# Nanobody edits against a phage BppU N-terminal domain protein

The nanobody covered a patch of strands and adjoining loops on the BppU N-terminal domain-containing protein of an uncultured Caudovirales phage. This surface mixed basic, polar and hydrophobic side chains with exposed backbone. All structures and changes in binding described here were computed, and none was measured.

Target sequence, possibly one domain of the protein: MSLNFSHIKADTFDQVNFELKINDVAKNLTGAIIRMQLRTNADNVTPALSLTSVGSAGITITSPTAGLFRINTQIIDIPVYDYEYDIEIKFADNTVKTYVQGIFSITQEITR

Starting nanobody: EVQLVESGGGLVQAGGSLRLSCVASGITLSNNDLAWYRQPPGNERDWVATIADDGTSYADSVKGRFTVSRDNAKNTLYLQMNSLEPEDTATYYCWDYDNAIWGQGTLVTVSS

Modelled complex:
Amino acid sequence: MSLNFSHIKADTFDQVNFELKINDVAKNLTGAIIRMQLRTNADNVTPALSLTSVGSAGITITSPTAGLFRINTQIIDIPVYDYEYDIEIKFADNTVKTYVQGIFSITQEITR
Amino acid sequence: EVQLVESGGGLVQAGGSLRLSCVASGITLSNNDLAWYRQPPGNERDWVATIADDGTSYADSVKGRFTVSRDNAKNTLYLQMNSLEPEDTATYYCWDYDNAIWGQGTLVTVSS
């Protein structure tokens, strides 16, 4: 799934909810780890932002058996750029899949 | 030889405490995503807790009673189990998400 974001630097990013289904059946997220990283390009070894479901640090698995998770409401204050990003899920059964990818654009705030 | 070896299981009365250890050999646990699972007698293996560099997560049934931690210098994963209940009786396994290996298990029996 391709999804692009646009966000003003240092503003509150409103939560985004996701539902994961395979053939109309909810994918069980119990024991899963969900990570989202933003990079200036895919080859950069250091992400500009890393979000994780571990400890609900930027991502929360809201109903694991229903396949529900979210990007949490949070302040995002990283440099202005059009970042590449993806959302990777590491499942309890040893499978790792990327379900969402795109561009995450950070634009300059005018009011300070 | 690559393996994970759990220890610290045993018989304990309800309300008691135990600390489980999982020692890795042939692999390094540092920077890996790790978990504890448990298999109650006659049941499926259930997720208990996850630890990664970015934090920890717990199943609702153990939250507030169990604490997962690791000592990278000793290549060891720990599970501190407090306020144990008969329902916690199970074989406890450690899991390394990144190397896709299980430990052999250690039996915990909680008597009333």

Numbering runs sequentially along each chain, without an antibody scheme. Every edit was in the binder, and each step was built on and compared with the incumbent, the best design up to that point.

## 1. L34→A + S57→D + N99→F

Binder S57, in CDR2, hydrogen-bonded to the backbone of target G55, while L34 (CDR1) and N99 (CDR3) had no stable contact. The edits were predicted to be strongly deleterious, leaving no reliable binding pose. Aspartate cannot donate a hydrogen bond as serine does, though the other edits may also have disturbed the fold or loops.

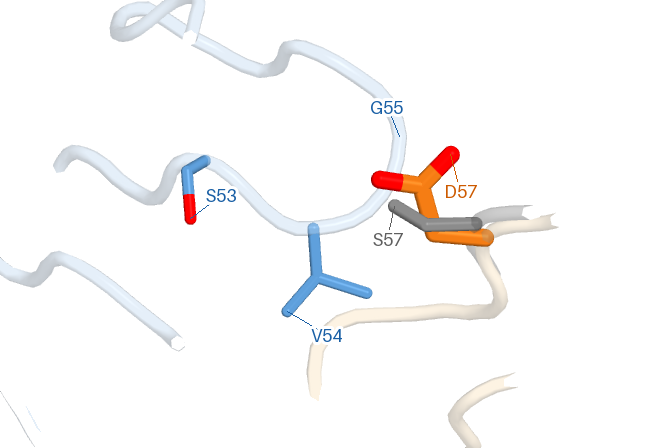
S57→D beside target S53, V54 and G55, with the old side chain gray, the new one orange and target residues blue. The close-ups each come from a single predicted structure, whose polar contacts are dashed; a bond that most other predictions lack is treated as absent in the text.

## 2. S57→A + Y97→F

Each edit removed a hydroxyl. Binder S57 bonded to target G55, while Y97 in CDR3 bonded to the backbone of target G31 and lay against I33 and K90. The variant ranked far lower and could not be placed with confidence. Losing a polar anchor on the target backbone was a plausible cause, at either position or both.

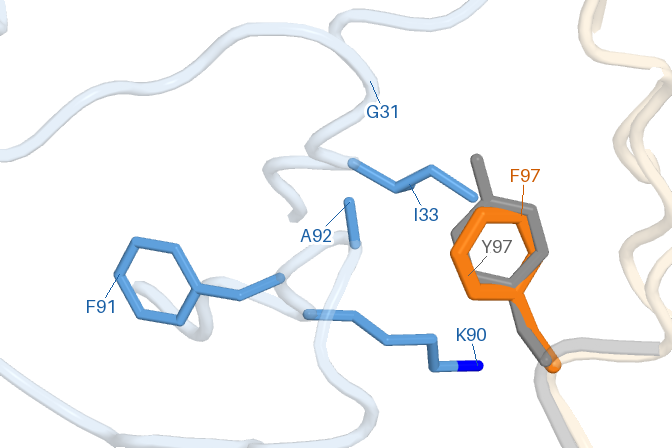
Y97→F near target G31, I33, K90, F91 and A92, with the variant laid onto the earlier pose.

## 3. D54→E

Binder D54, in CDR2, formed a salt bridge with target R35 and both touched and hydrogen-bonded to T52. Lengthening it was a predicted gain, and the variant became the incumbent. E54 kept the bridge and rested on T52, without the hydrogen bond in this model. The extra methylene probably let the carboxylate meet the arginine more comfortably.

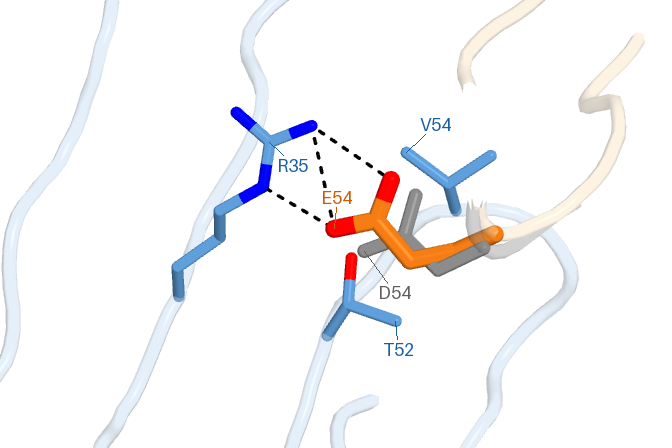
D54→E with target R35, T52 and V54.

## 4. W95→Y + A100→G

In CDR3, binder W95 hydrogen-bonded to the backbone of target A92, and both W95 and A100 leaned on target N94. The pair was expected to help and was carried forward. Y95 bonded to the backbones of A92 and N94 and sat against A92. G100 only grazed N94, and framework W47 lost contact with target T30. A phenol may have suited this loop better than an indole, but the edits were not tested apart.

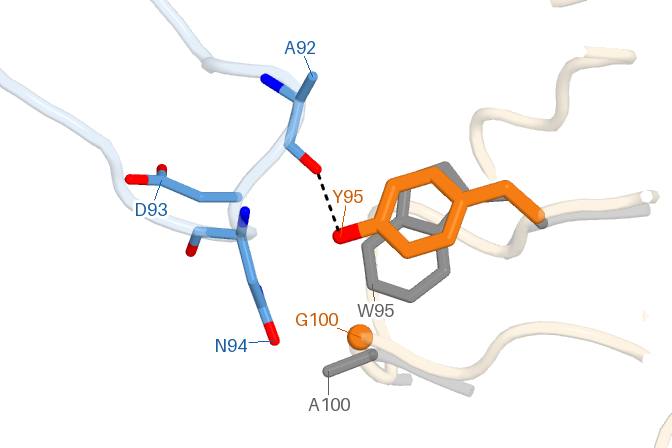
W95→Y and A100→G beside target A92, D93 and N94.

## 5. L29→I

Binder L29, in CDR1, had no lasting contact with the target. The edit was predicted to be neutral, so the incumbent stayed. I29 made no steady contact either, as might be expected for a conservative swap away from the interface.

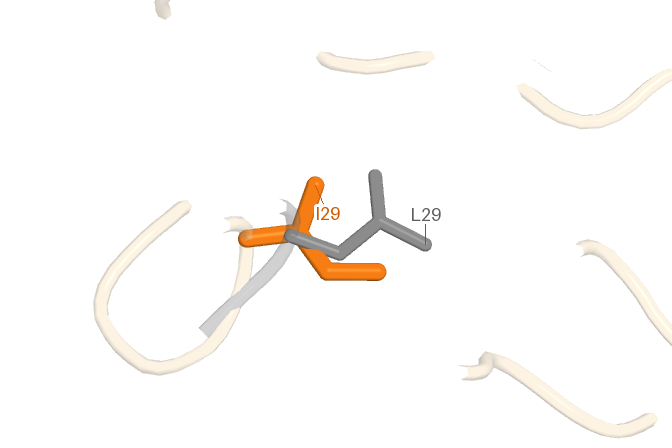
L29→I, with no target residue near enough to be drawn.

## 6. L29→S + Y95→W + G100→Q

Binder L29 lay off the interface, Y95 bonded to the backbones of target A92 and N94, and G100 brushed N94. This combination ranked lower. W95 still touched A92 but made no hydrogen bond, whereas Q100 lay against N94 and bonded to its backbone, and W47 regained target T30. These additions apparently did not compensate for losing the tyrosine, although S29 or Q100 could have carried costs of their own.

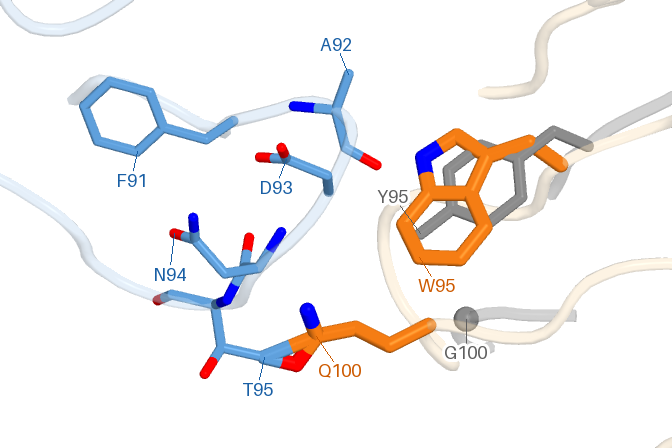
Y95→W and G100→Q along target F91, A92, D93, N94 and T95.

## 7. D33→E + Y95→F

Binder D33, in CDR1, rested on target I33 and formed salt bridges with R35 and K90, while Y95 bonded to the backbones of A92 and N94. A large predicted loss followed, with no dependable pose. A longer acid may have fitted poorly between the basic residues, and phenylalanine lacked the tyrosine's hydroxyl. Either could have been responsible.

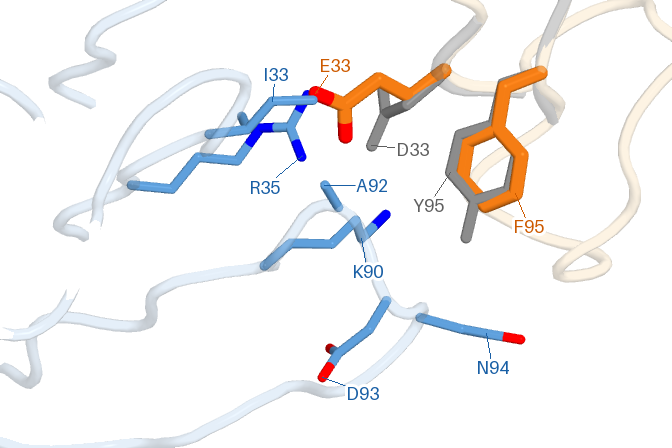
D33→E and Y95→F laid onto the earlier pose, near target I33, R35, K90, A92, D93 and N94.

## 8. D33→K + E54→K + G55→E

Binder D33 paired with target R35 and K90, and E54 with R35. Binder G55, in CDR2, only skimmed target V54. The edits were expected to hurt badly, and no trustworthy pose emerged. Lysines facing a positive patch probably turned attraction into repulsion, while replacing glycine may have strained the loop.

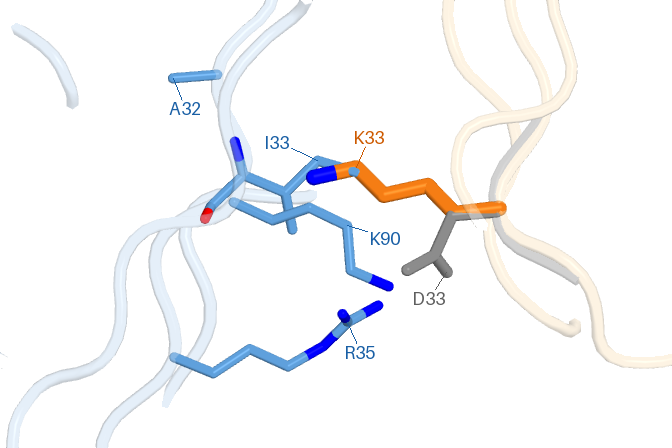
D33→K laid onto the earlier pose, near target A32, I33, R35 and K90.

## 9. D33→E + T56→I + Y97→P

Binder D33 bridged target R35 and K90, and T56 in CDR2 made a backbone-to-backbone hydrogen bond with target G55. Y97 bonded to target G31 and, through its main chain, to N94, and contacted I33, K90, F91 and A92. The variant ranked far below the incumbent, with its placement uncertain. Proline offers neither a long polar side chain nor a backbone NH, which could explain the loss, but E33 was also suspect.

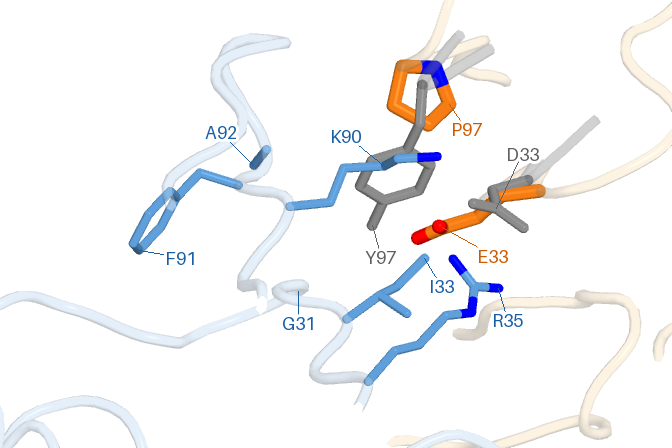
Y97→P and D33→E laid onto the earlier pose, near target G31, I33, R35, K90, F91 and A92.

## 10. S57→D + D98→N

In the incumbent, binder S57 hydrogen-bonded to the backbones of target S53 and G55, and D98 in CDR3 formed a salt bridge with K90. The result was a predicted loss. D57 merely brushed target S53, V54 and G55, and N98 had only marginal contact with K90 and N94. Both the lost hydrogen bonding and the lost charge pair probably mattered.

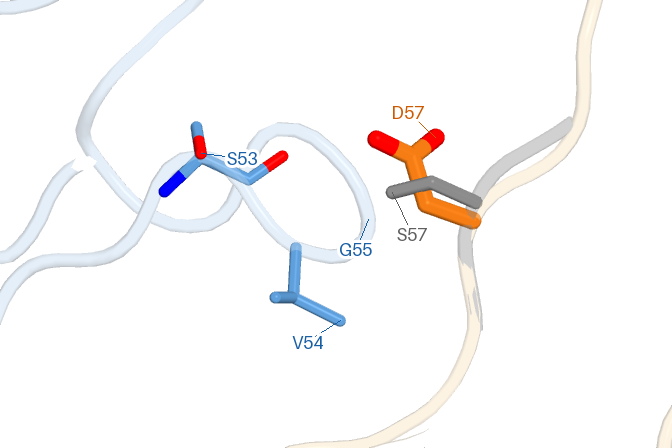
S57→D next to target S53, V54 and G55.

## 11. T56→Y + Y97→T

Binder T56 held target G55 through the main chain, while Y97 bonded to target G31 and spread across I33 and K90 to A92. Together the edits were predicted to be highly deleterious. Y56 preserved the backbone bond, but T97 retained only contact with K90. Threonine seemed too short to bring its hydroxyl to G31.

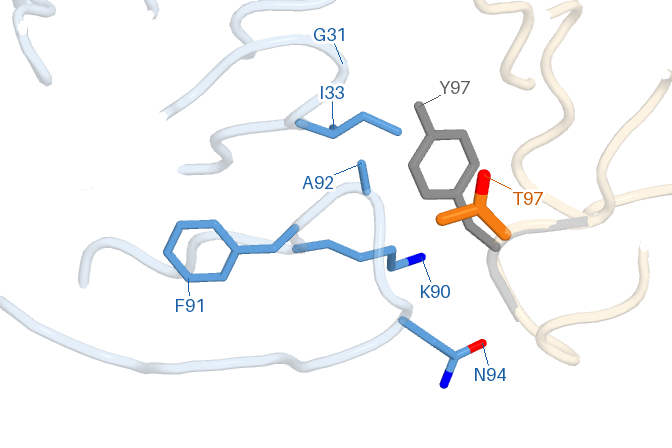
Y97→T with target G31, I33, K90, F91, A92 and N94.

## 12. Y95→F + Y97→V + N99→D

Binder Y95 and Y97 bonded to the target backbone, the former at A92 and N94 and the latter at G31. N99 lightly touched target N94. This variant ranked much lower, and its binding mode was unresolved. Neither phenylalanine nor valine has a hydrogen-bonding side chain, so CDR3 probably lost its anchoring. The contribution of D99 was unknown.

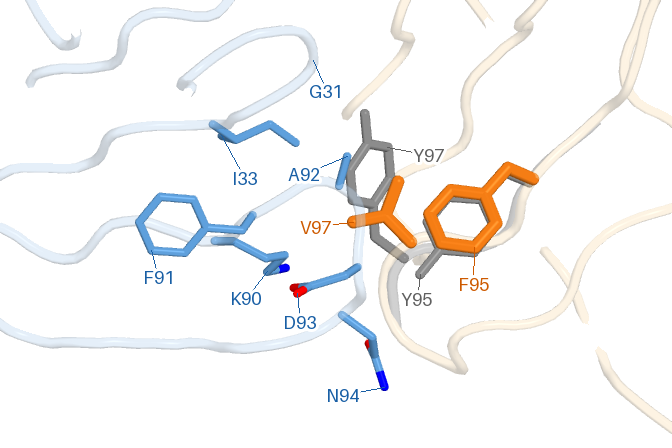
Y97→V and Y95→F near target G31, I33, K90, F91, A92, D93 and N94.

## 13. A52→G + Y97→M

Binder A52, in CDR2, sat against target V54, and Y97 combined broad contact with a hydrogen bond to target G31. The predicted loss was large. G52 scarcely reached V54, while M97 lay along I33 and K90 without bonding to G31. Hydrophobic reach alone appeared insufficient at position 97, though removing the alanine methyl may also have contributed.

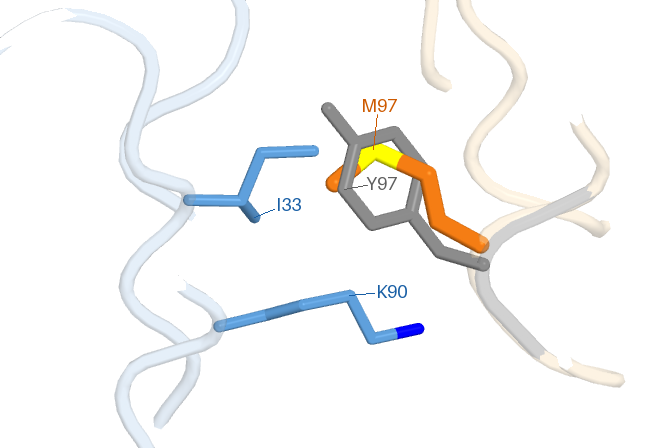
Y97→M beside target I33 and K90, with the old binder laid onto the new pose.

## 14. E54→D + S57→D

Binder E54 paired with target R35 and touched T52 and V54, while S57 bonded to the backbones of target S53 and G55. These edits were expected to hurt severely. D54 kept the salt bridge and hydrogen-bonded to T52, but no longer reached V54. D57 lay against V54 without any hydrogen bond. Undoing step 3 probably accounted for part of the drop, and losing the serine hydroxyl for more.

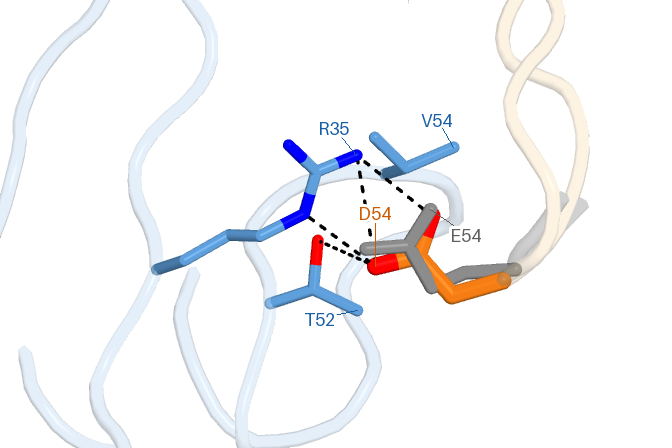
E54→D with target R35, T52 and V54.

## 15. N32→D + D53→P + Y97→Q

Binder N32 (CDR1) and D53 (CDR2) made no consistent contact, whereas Y97 bonded to target G31 and N94 and touched I33, K90, F91 and A92. The set was predicted to be beneficial and became the incumbent. Q97 hydrogen-bonded to the backbones of target G31 and F91 and lay along K90. D32 stayed off the interface, and P53 just grazed target R35.

Glutamine is both long and polar, which may explain why it could stand in for tyrosine. Proline might also have stiffened CDR2, and no edit could be credited alone.

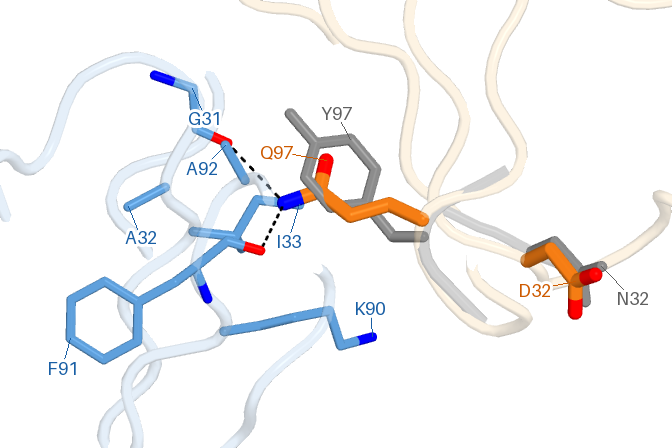
Y97→Q and N32→D near target G31, A32, I33, K90, F91 and A92.

## 16. Y95→N + D98→Y

Binder Y95 rested on target A92 and bonded to its backbone, and D98 paired with K90. The variant ranked far lower, with no credible pose. Asparagine probably lacked the reach and surface of tyrosine at position 95, while tyrosine at 98 replaced a charge partner with bulk.

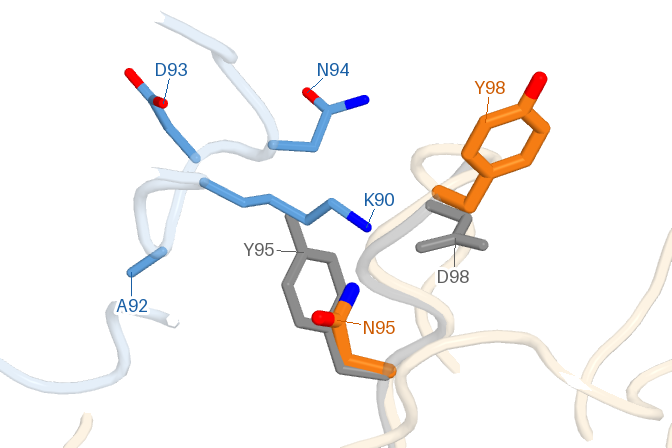
D98→Y and Y95→N laid onto the earlier pose, near target K90, A92, D93 and N94.

## The best design

The design from step 15 was the best overall, ranking far higher than the start with a confidently modelled interface. It carried N32→D + D53→P + D54→E + W95→Y + Y97→Q + A100→G.

Final nanobody: EVQLVESGGGLVQAGGSLRLSCVASGITLSNDDLAWYRQPPGNERDWVATIAPEGTSYADSVKGRFTVSRDNAKNTLYLQMNSLEPEDTATYYCYDQDNGIWGQGTLVTVSS

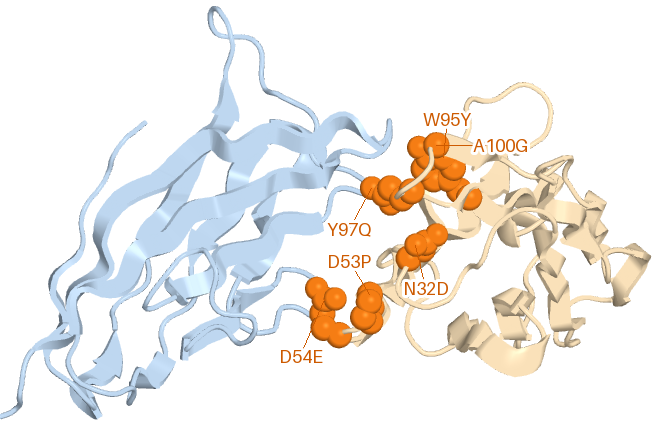
The final complex, with the target pale blue, the binder pale orange and side chains differing from the start as orange spheres.

## What this target wants

The predictions favored acids facing target R35 and K90: aspartate at binder 33 and 98, and glutamate at 54. That last preference was the only gain traced to a single edit.

They also favored side chains that hydrogen-bonded to exposed target backbone. These were serine at binder 57 for target G55, tyrosine at 95 for target A92, and a long polar residue at 97, glutamine or tyrosine, for target G31. Binder T56 added a main-chain bond, while W47, T50 and A52 covered target G31, I33 and V54, respectively.

Variants ranked lower when they put lysines opposite the basic patch, lengthened D33, removed the charge at 98, replaced S57 or Y95, or placed a short or nonpolar residue at 97. All these edits came in combinations, so the predictions argued for avoiding them without establishing the cost of each.